# Designing a minibinder against the flagellar protein FliJ

The target is the flagellar FliJ protein from Phyllobacteriaceae.

Target sequence: MESRAGRLKRLIRLQKQIKGLHETRHAQHLTEAQKARQDAAELLDSLNRASPMPGLFPDIYNRRIGAAVAREEHEKVLAQEEAKLVAAATARTKRVEEAWREAAQLEEREEEEKARLEIIERSLGTPK

Starting binder sequence: VSELVDPDLLSPEERVEYDAEAHRRLTAMEALAADIQANGVNRGQRLALLSRMMDAYWARPGP

Folding the sequences together gives this model.
Amino acid sequence: MESRAGRLKRLIRLQKQIKGLHETRHAQHLTEAQKARQDAAELLDSLNRASPMPGLFPDIYNRRIGAAVAREEHEKVLAQEEAKLVAAATARTKRVEEAWREAAQLEEREEEEKARLEIIERSLGTPK
Amino acid sequence: VSELVDPDLLSPEERVEYDAEAHRRLTAMEALAADIQANGVNRGQRLALLSRMMDAYWARPGP
């Protein structure tokens, strides 16, 4: 049967895996937000240059800039949600680590008591 | 919402049930985590489920 400390150690390992998955997703959303910001900047540069094409189709360029800005904001919101989940996983890990330390300490005391009793039993059980 | 149950407050019979339920929940979470890493389908949805299971890990067995 797995000890309580052993189960808690597995749980800590699992919570660190969950935290890592959320950290990866957080970074991915930040990368997508930066991409959308760059897209908006490139469209704005195109519109500001003296060029016939933007002057003929300003509604299309304005719509694409608006979409890129909206996408940047959307990805930032998703990144913030992942950051909250990273913090939650971190807090959860700390709580379980505390429980694990208590369980491991109790197991150590129990092993020391068992070893002490075995020494006494050997002393008493010696044949005369 | 989720709190760690203090096993020192449990009777021997309750402790057996607690250990069995803890084992079942941990095994299920480990299987889901392995599946999420091996398979990208609905990864966000399955990760949210795993996070909810983790929040509920120490909760008393429900209906």

All structures and binding outcomes described here are computed predictions, not measurements.

## The hydrophobic face and its borders

Step 1 applies p.Leu47Thr and p.Met54Tyr to the starting design, which serves as the parent until a variant outranks it. In the binder's second helix, Leu47 rests against target Leu21 and His22, and Met54 against target Leu11, Leu14, Gln15 and Ile18. The predicted effect is neutral, and the parent stays. Both replacements keep these partners, while Tyr54 also reaches target Arg92 and binder Ile36 settles against target Leu21. This patch apparently accommodates some reshaping.

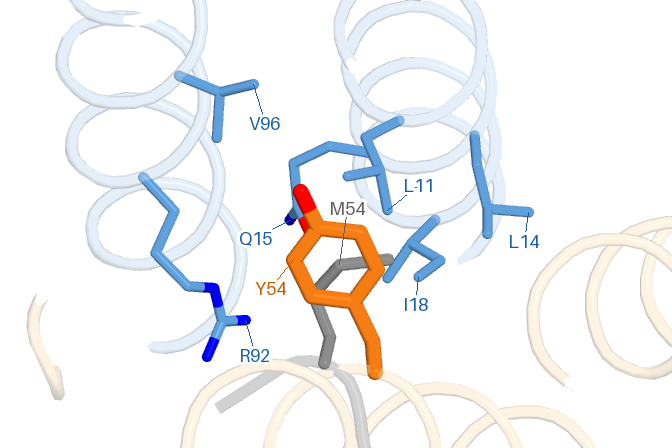
The p.Met54Tyr edit, with the old side chain gray, the new one orange, and target residues including Leu11, Ile18 and Arg92 blue. These views use one predicted model apiece and draw its polar contacts as dashes; the text counts only contacts that most of the models share.

Step 2 combines p.Val5Ile, p.Leu26Phe and p.Leu47Ile. Besides Leu47, it alters the binder's loop residue Val5, which grazes target Arg4, and first-helix Leu26, which lies against target Arg7, Arg10 and Leu11. The variant comes out far behind in the prediction, with no reliable binding arrangement. A ring may be too bulky at position 26, although the three edits cannot be separated.

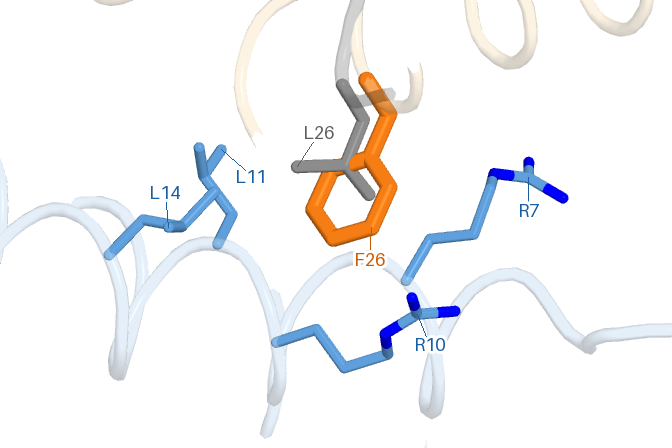
The p.Leu26Phe edit beside target Arg7, Arg10, Leu11 and Leu14.

Step 3 makes p.Met29His, p.Ile36Val and p.Met54Ile. Binder Met29 and Met54 both contact target Leu14, and Ile36 brushes target Leu21. The set is computed to be strongly unfavorable and yields no dependable complex. Polar histidine and β-branched isoleucine may follow the nonpolar surface less well than flexible methionines do.

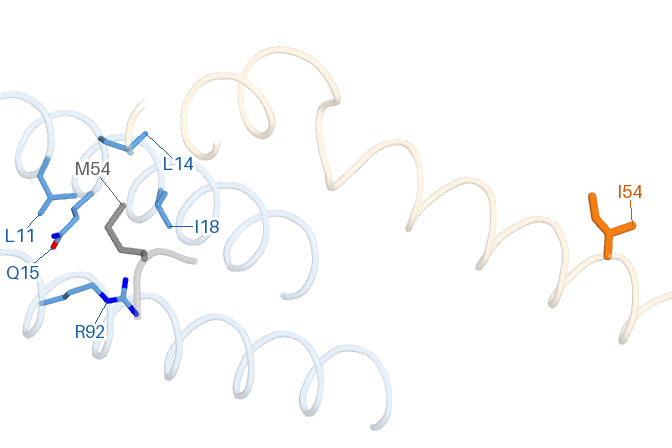
The p.Met54Ile edit, overlaid on the parent's pose, near target Leu11, Leu14 and Ile18.

Step 4 introduces p.Leu4Phe, p.Asp19Tyr and p.Gln37Ser. Binder Leu4, in a loop, has no lasting target partner; in the first helix, Asp19 forms a salt bridge with target Arg7, and Gln37 skims target Gln17. The edits are predicted to diminish binding greatly, leaving the binder's placement uncertain. Losing the negative charge opposite that arginine is a plausible cause.

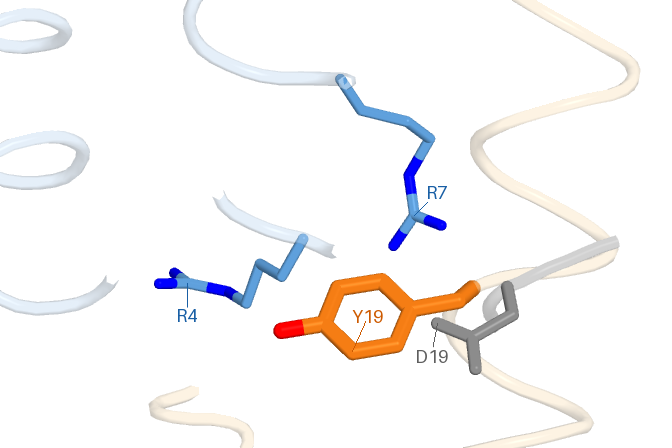
The p.Asp19Tyr edit, overlaid on the parent's pose, with target Arg4 and Arg7.

## The second helix and its neighbors

Step 5 brings together p.Leu26Tyr, p.Leu50Pro and p.Ser51Asn. Binder Leu26 adjoins target Leu11, Leu50 covers target Ile18, and Ser51 lightly meets target Ile18, His22 and Arg92. The predicted effect is strongly negative, and no credible docking emerges. Proline lacks the amide hydrogen needed for helical hydrogen bonding and may distort the second helix, while Tyr26 may add crowding.

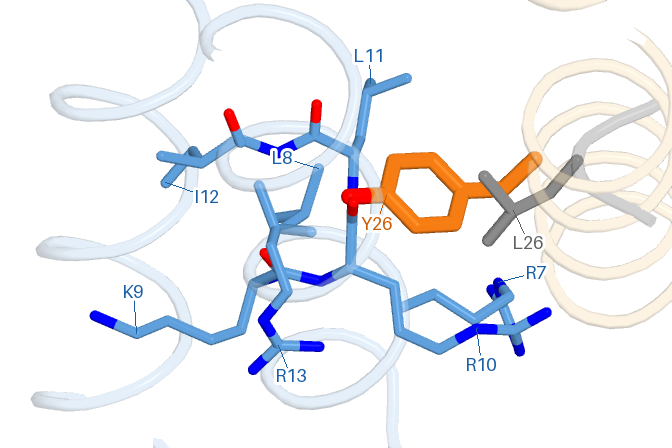
The p.Leu26Tyr edit, overlaid on the parent's pose, among target Arg7, Arg10 and Leu11.

Step 6 pairs p.Pro7Trp with p.Ser51Asp. The binder's loop residue Pro7 leans on target Arg4, while Ser51 is only just within reach of target His22 and Arg92. The pair is predicted to boost binding greatly, and this variant becomes the parent. Trp7 keeps the loop's contact. Asp51 now lies against target His22, hydrogen-bonds to it and forms a salt bridge with target Arg92. The carboxylate probably turns a loose approach into specific polar pairing.

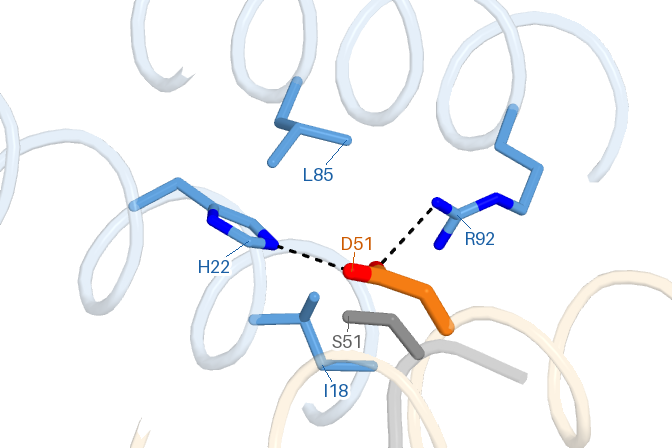
The p.Ser51Asp edit with target Ile18, His22, Leu85 and Arg92.

Step 7 tests p.Glu30Asp, p.Leu47Phe and p.Tyr57His. Binder Glu30 makes a salt bridge with target Arg10, Leu47 meets target Leu21 and His22, and Tyr57 covers target Leu11. The combination is predicted to be very harmful, and its contacts cannot be assigned reliably. The shorter aspartate may struggle to reach the arginine, and histidine offers less nonpolar surface than tyrosine.

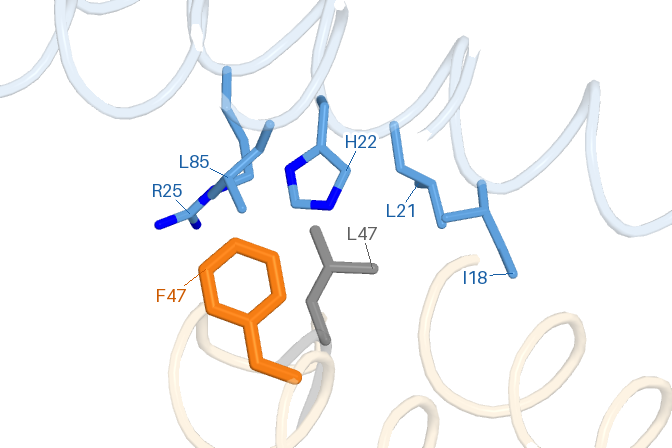
The p.Leu47Phe edit, overlaid on the parent's pose, near target Leu21, His22 and Arg25.

Step 8 applies p.Leu26Ser and p.Met54Asp to binder residues that converge on target Leu11 from different helices. The result is computed to be highly unfavorable, with no well-defined complex. Serine likely leaves a gap, and burying aspartate among leucines would strip water from its charge at considerable cost.

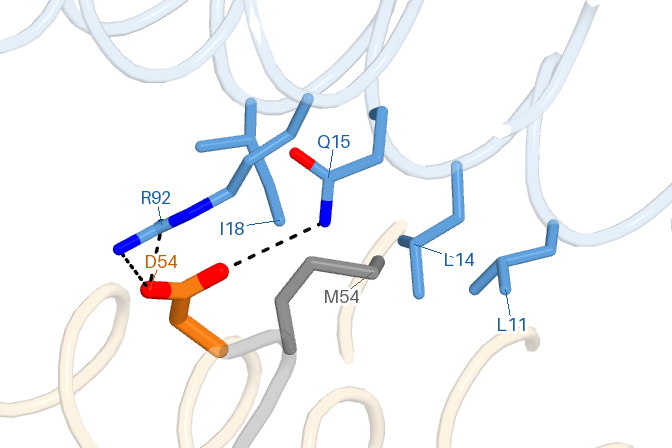
The p.Met54Asp edit among target Leu11, Leu14, Gln15, Ile18 and Arg92.

Step 9 makes p.Leu26Glu and p.Leu47Val, replacing one binder leucine beside target Arg7, Arg10 and Leu11 and another beside target Leu21 and His22. The variant falls far behind the parent in the prediction and cannot be placed with confidence. Despite the nearby positive charges, position 26 may need to cover nonpolar atoms, including the arginines' aliphatic stems. Valine's shorter reach could also contribute.

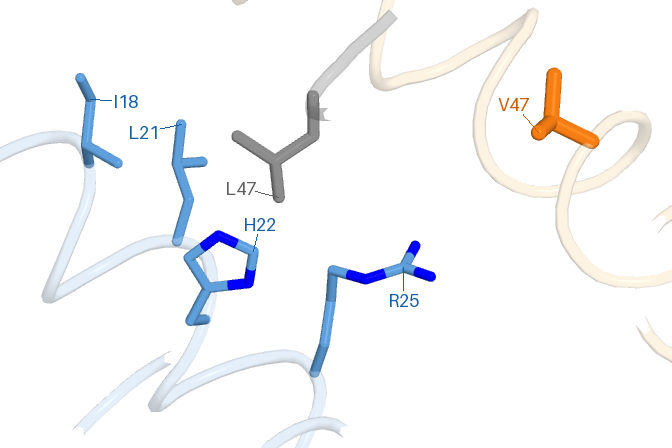
The p.Leu47Val edit, overlaid on the parent's pose, beside target Leu21 and His22.

## The rim and the center

Step 10 combines the reversion p.Trp7Pro with p.Gln37Leu. Binder Trp7 rests on target Arg4, and Gln37 has glancing contact with target Gln17 and Leu21. The edits are predicted to be harmless but bring no gain, so the parent keeps Trp7 and Gln37. Pro7 still meets target Arg4, and Leu37 sits against target Leu21. This suggests that Asp51 supplies most of the benefit in step 6, unless Leu37 masks a loss.

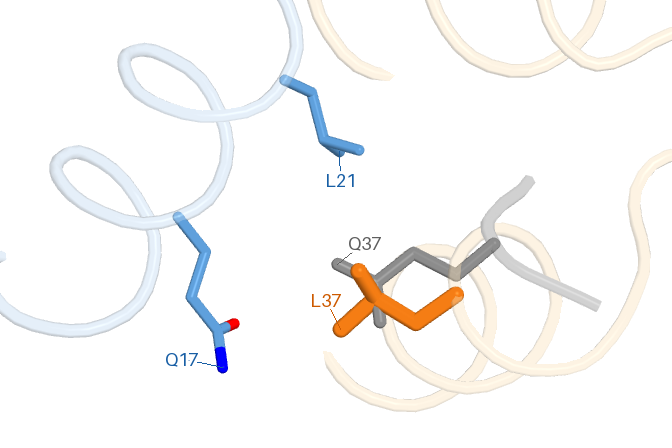
The p.Gln37Leu edit with target Gln17 and Leu21.

Step 11 introduces p.Glu30Asp, p.Met54Phe and p.Tyr57Phe. Binder Glu30 pairs with target Arg10, while Met54 and Tyr57 share target Leu11. The predicted effect is sharply negative, with no trustworthy interface. Since a ring at position 54 is tolerated in step 1, aromatic bulk alone is an incomplete explanation; the shortened acid or the lost Tyr57 hydroxyl may matter.

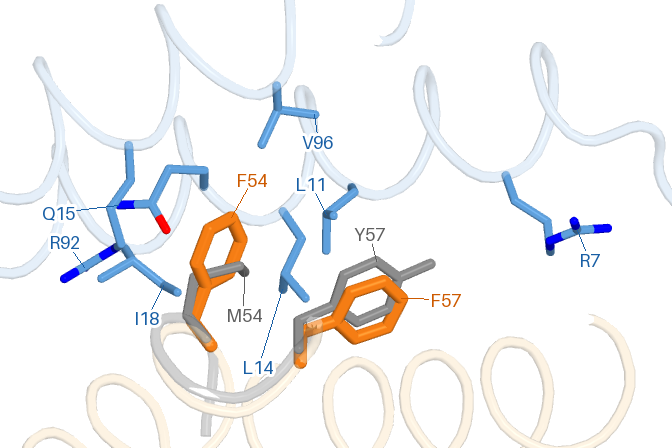
The p.Met54Phe and p.Tyr57Phe edits near target Leu11, Leu14 and Ile18.

Step 12 makes p.Glu30Asp, p.Ala33Ser and p.Leu47Arg. Binder Glu30 and Leu47 have the partners described above, and Ala33 grazes target Leu14 and Gln17. The set is predicted to diminish binding severely, and the complex is unresolved. Arginine may sit poorly near target Leu21 and Arg25. Every variant containing Asp30 fares badly, though none isolates it.

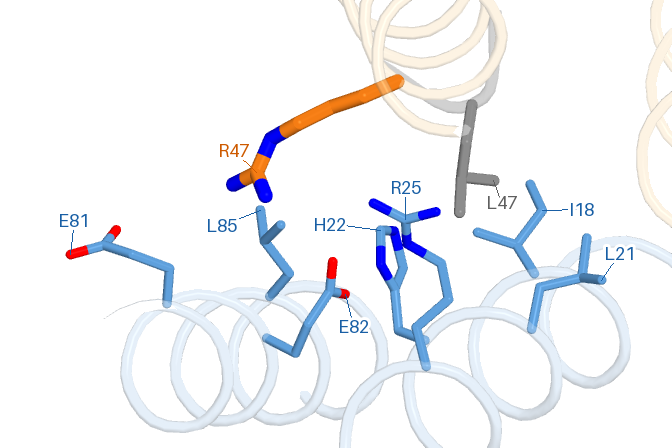
The p.Leu47Arg edit, overlaid on the parent's pose, near target Leu21, His22 and Arg25.

## The first helix and the target's arginines

Step 13 applies p.Ala22Ile, p.His23Asp and p.Gln37Glu. Binder Ala22 contacts target Arg7, His23 brushes target Arg7 and Arg10, and Gln37 skims target Gln17 and Leu21. The combination is computed to be favorable, and all three edits enter the parent. Ile22 stays against target Arg7, Asp23 forms a salt bridge with target Arg10, and Glu37 hydrogen-bonds to target Gln17. These interactions apparently outweigh Asp23's proximity to the like-charged target Glu2 and the lost packing of binder Trp7, Leu26 and Asp51 against target Arg4, Arg7 and His22, respectively.

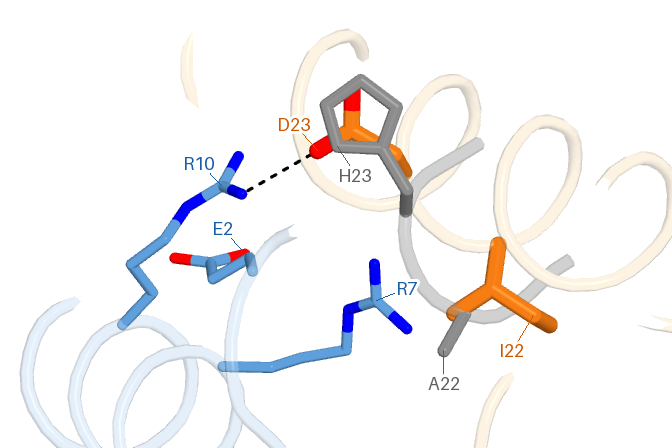
The p.His23Asp and p.Ala22Ile edits with target Glu2, Arg7 and Arg10.

Step 14 tests p.Asp19Glu, p.Leu26Tyr and p.Thr27Gln. Binder Asp19 engages target Met1 and Arg7, Leu26 lies against target Arg10 and Leu11, and Thr27 hydrogen-bonds to target Arg10. The edits are predicted to be very harmful, and no convincing complex results. Each enlarges a side chain, which may disrupt a close fit around the arginines even though charge is preserved.

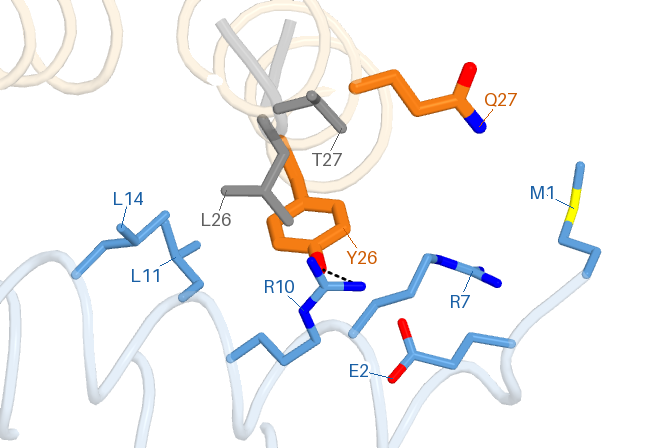
The p.Leu26Tyr and p.Thr27Gln edits beside target Arg7, Arg10 and Leu11.

## The ends of the interface

Step 15 pairs p.Leu47Tyr with p.Leu50Val. These binder leucines together cover target Ile18, Leu21 and His22. The variant comes out far behind in the prediction, its orientation uncertain. Enlarging one side chain while shortening its neighbor may spoil the match between the surfaces, and valine favors helices less than leucine does.

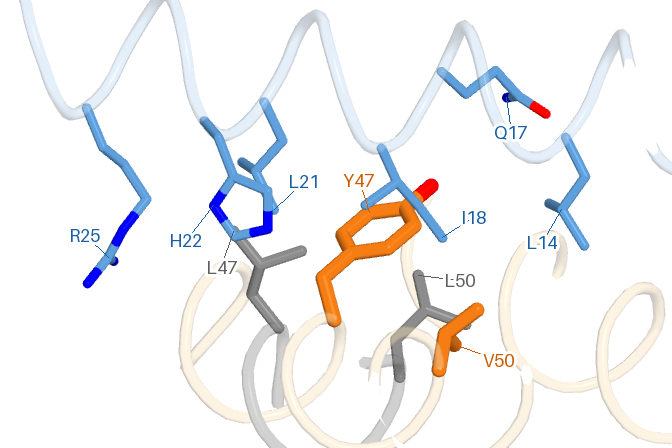
The p.Leu47Tyr and p.Leu50Val edits near target Ile18, Leu21 and His22.

Step 16 makes the single edit p.Pro61Phe at the end of the binder's second helix, where Pro61 has no persistent target contact. The predicted effect is positive, and Phe61 joins the parent. It too lacks a steady partner, but contacts change elsewhere: binder Leu26 regains target Arg7, Trp58 meets target Arg95, and the Pro63 backbone hydrogen-bonds to target Arg4, while Met54 leaves target Arg92. The benefit seems indirect, perhaps because removing proline lets the helix end and tail settle differently.

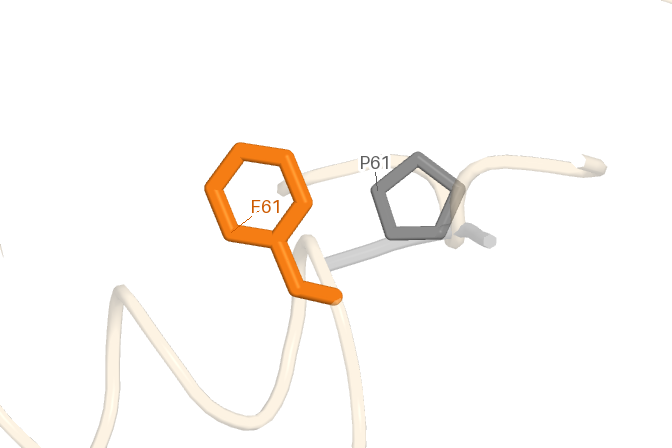
The p.Pro61Phe edit, with the old binder overlaid on the new pose and no target residue close enough to draw.

Step 17 combines p.Asp19Ala, p.Glu37Ser and p.Gly62Asp. Binder Asp19 pairs with target Arg7, Glu37 now only brushes target Gln17 and Leu21, and Gly62 in the tail grazes target Leu11. The set is computed to be strongly unfavorable, so the parent stands. The binder shifts: Ala19 lands on target Ile18, and neither Ser37 nor Asp62 finds a lasting partner. Binder Glu30 loses target Leu14, and Pro63 loses target Arg4 and Val96. The Asp19 salt bridge may help hold the helices in register with the target.

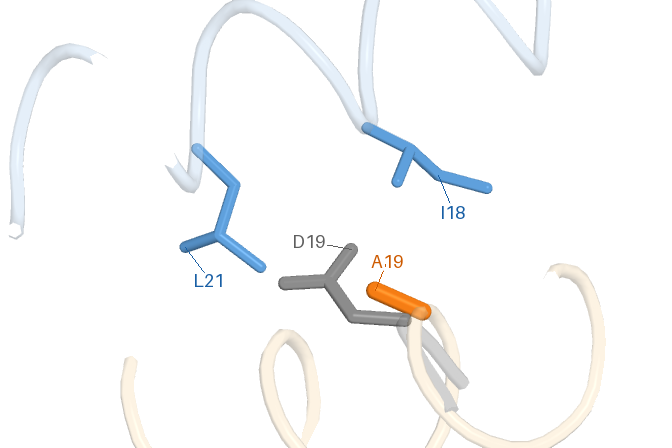
The p.Asp19Ala edit, with the old binder overlaid on the new pose, near target Ile18 and Leu21.

## The whole interface

The best design is the variant from step 16, carrying p.Pro7Trp, p.Ala22Ile, p.His23Asp, p.Gln37Glu, p.Ser51Asp and p.Pro61Phe. It comes out far ahead of the start in the prediction, with a confidently modelled interface.

Final binder sequence: VSELVDWDLLSPEERVEYDAEIDRRLTAMEALAADIEANGVNRGQRLALLDRMMDAYWARFGP

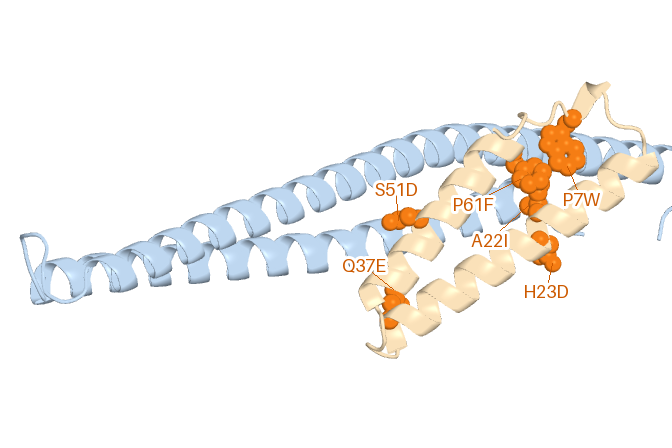
The final complex, with the target pale blue, the binder pale orange, and side chains that differ from the start as orange spheres.

The predictions favor a nonpolar face over target Leu11, Leu14, Ile18 and Leu21, supplied by binder Met29, Ile36, Leu47, Leu50, Met54 and Tyr57. Beside it, Ile22 and Leu26 lie against target Arg7, and Trp58 covers target Arg92, Arg95 and Val96.

Around this face they favor acidic and hydrogen-bonding side chains: binder Asp19 for target Arg7; Asp23, Thr27 and Glu30 for target Arg10; Asp51 for target His22; and Asp55 for target Arg92. At binder position 61, phenylalanine is preferred to proline.

Because the unfavorable edits all come in groups, the cautions are tentative. The predictions argue against replacing binder Asp19 or Leu26, shortening Glu30, placing charge at positions 47 or 54, and putting proline within the second helix.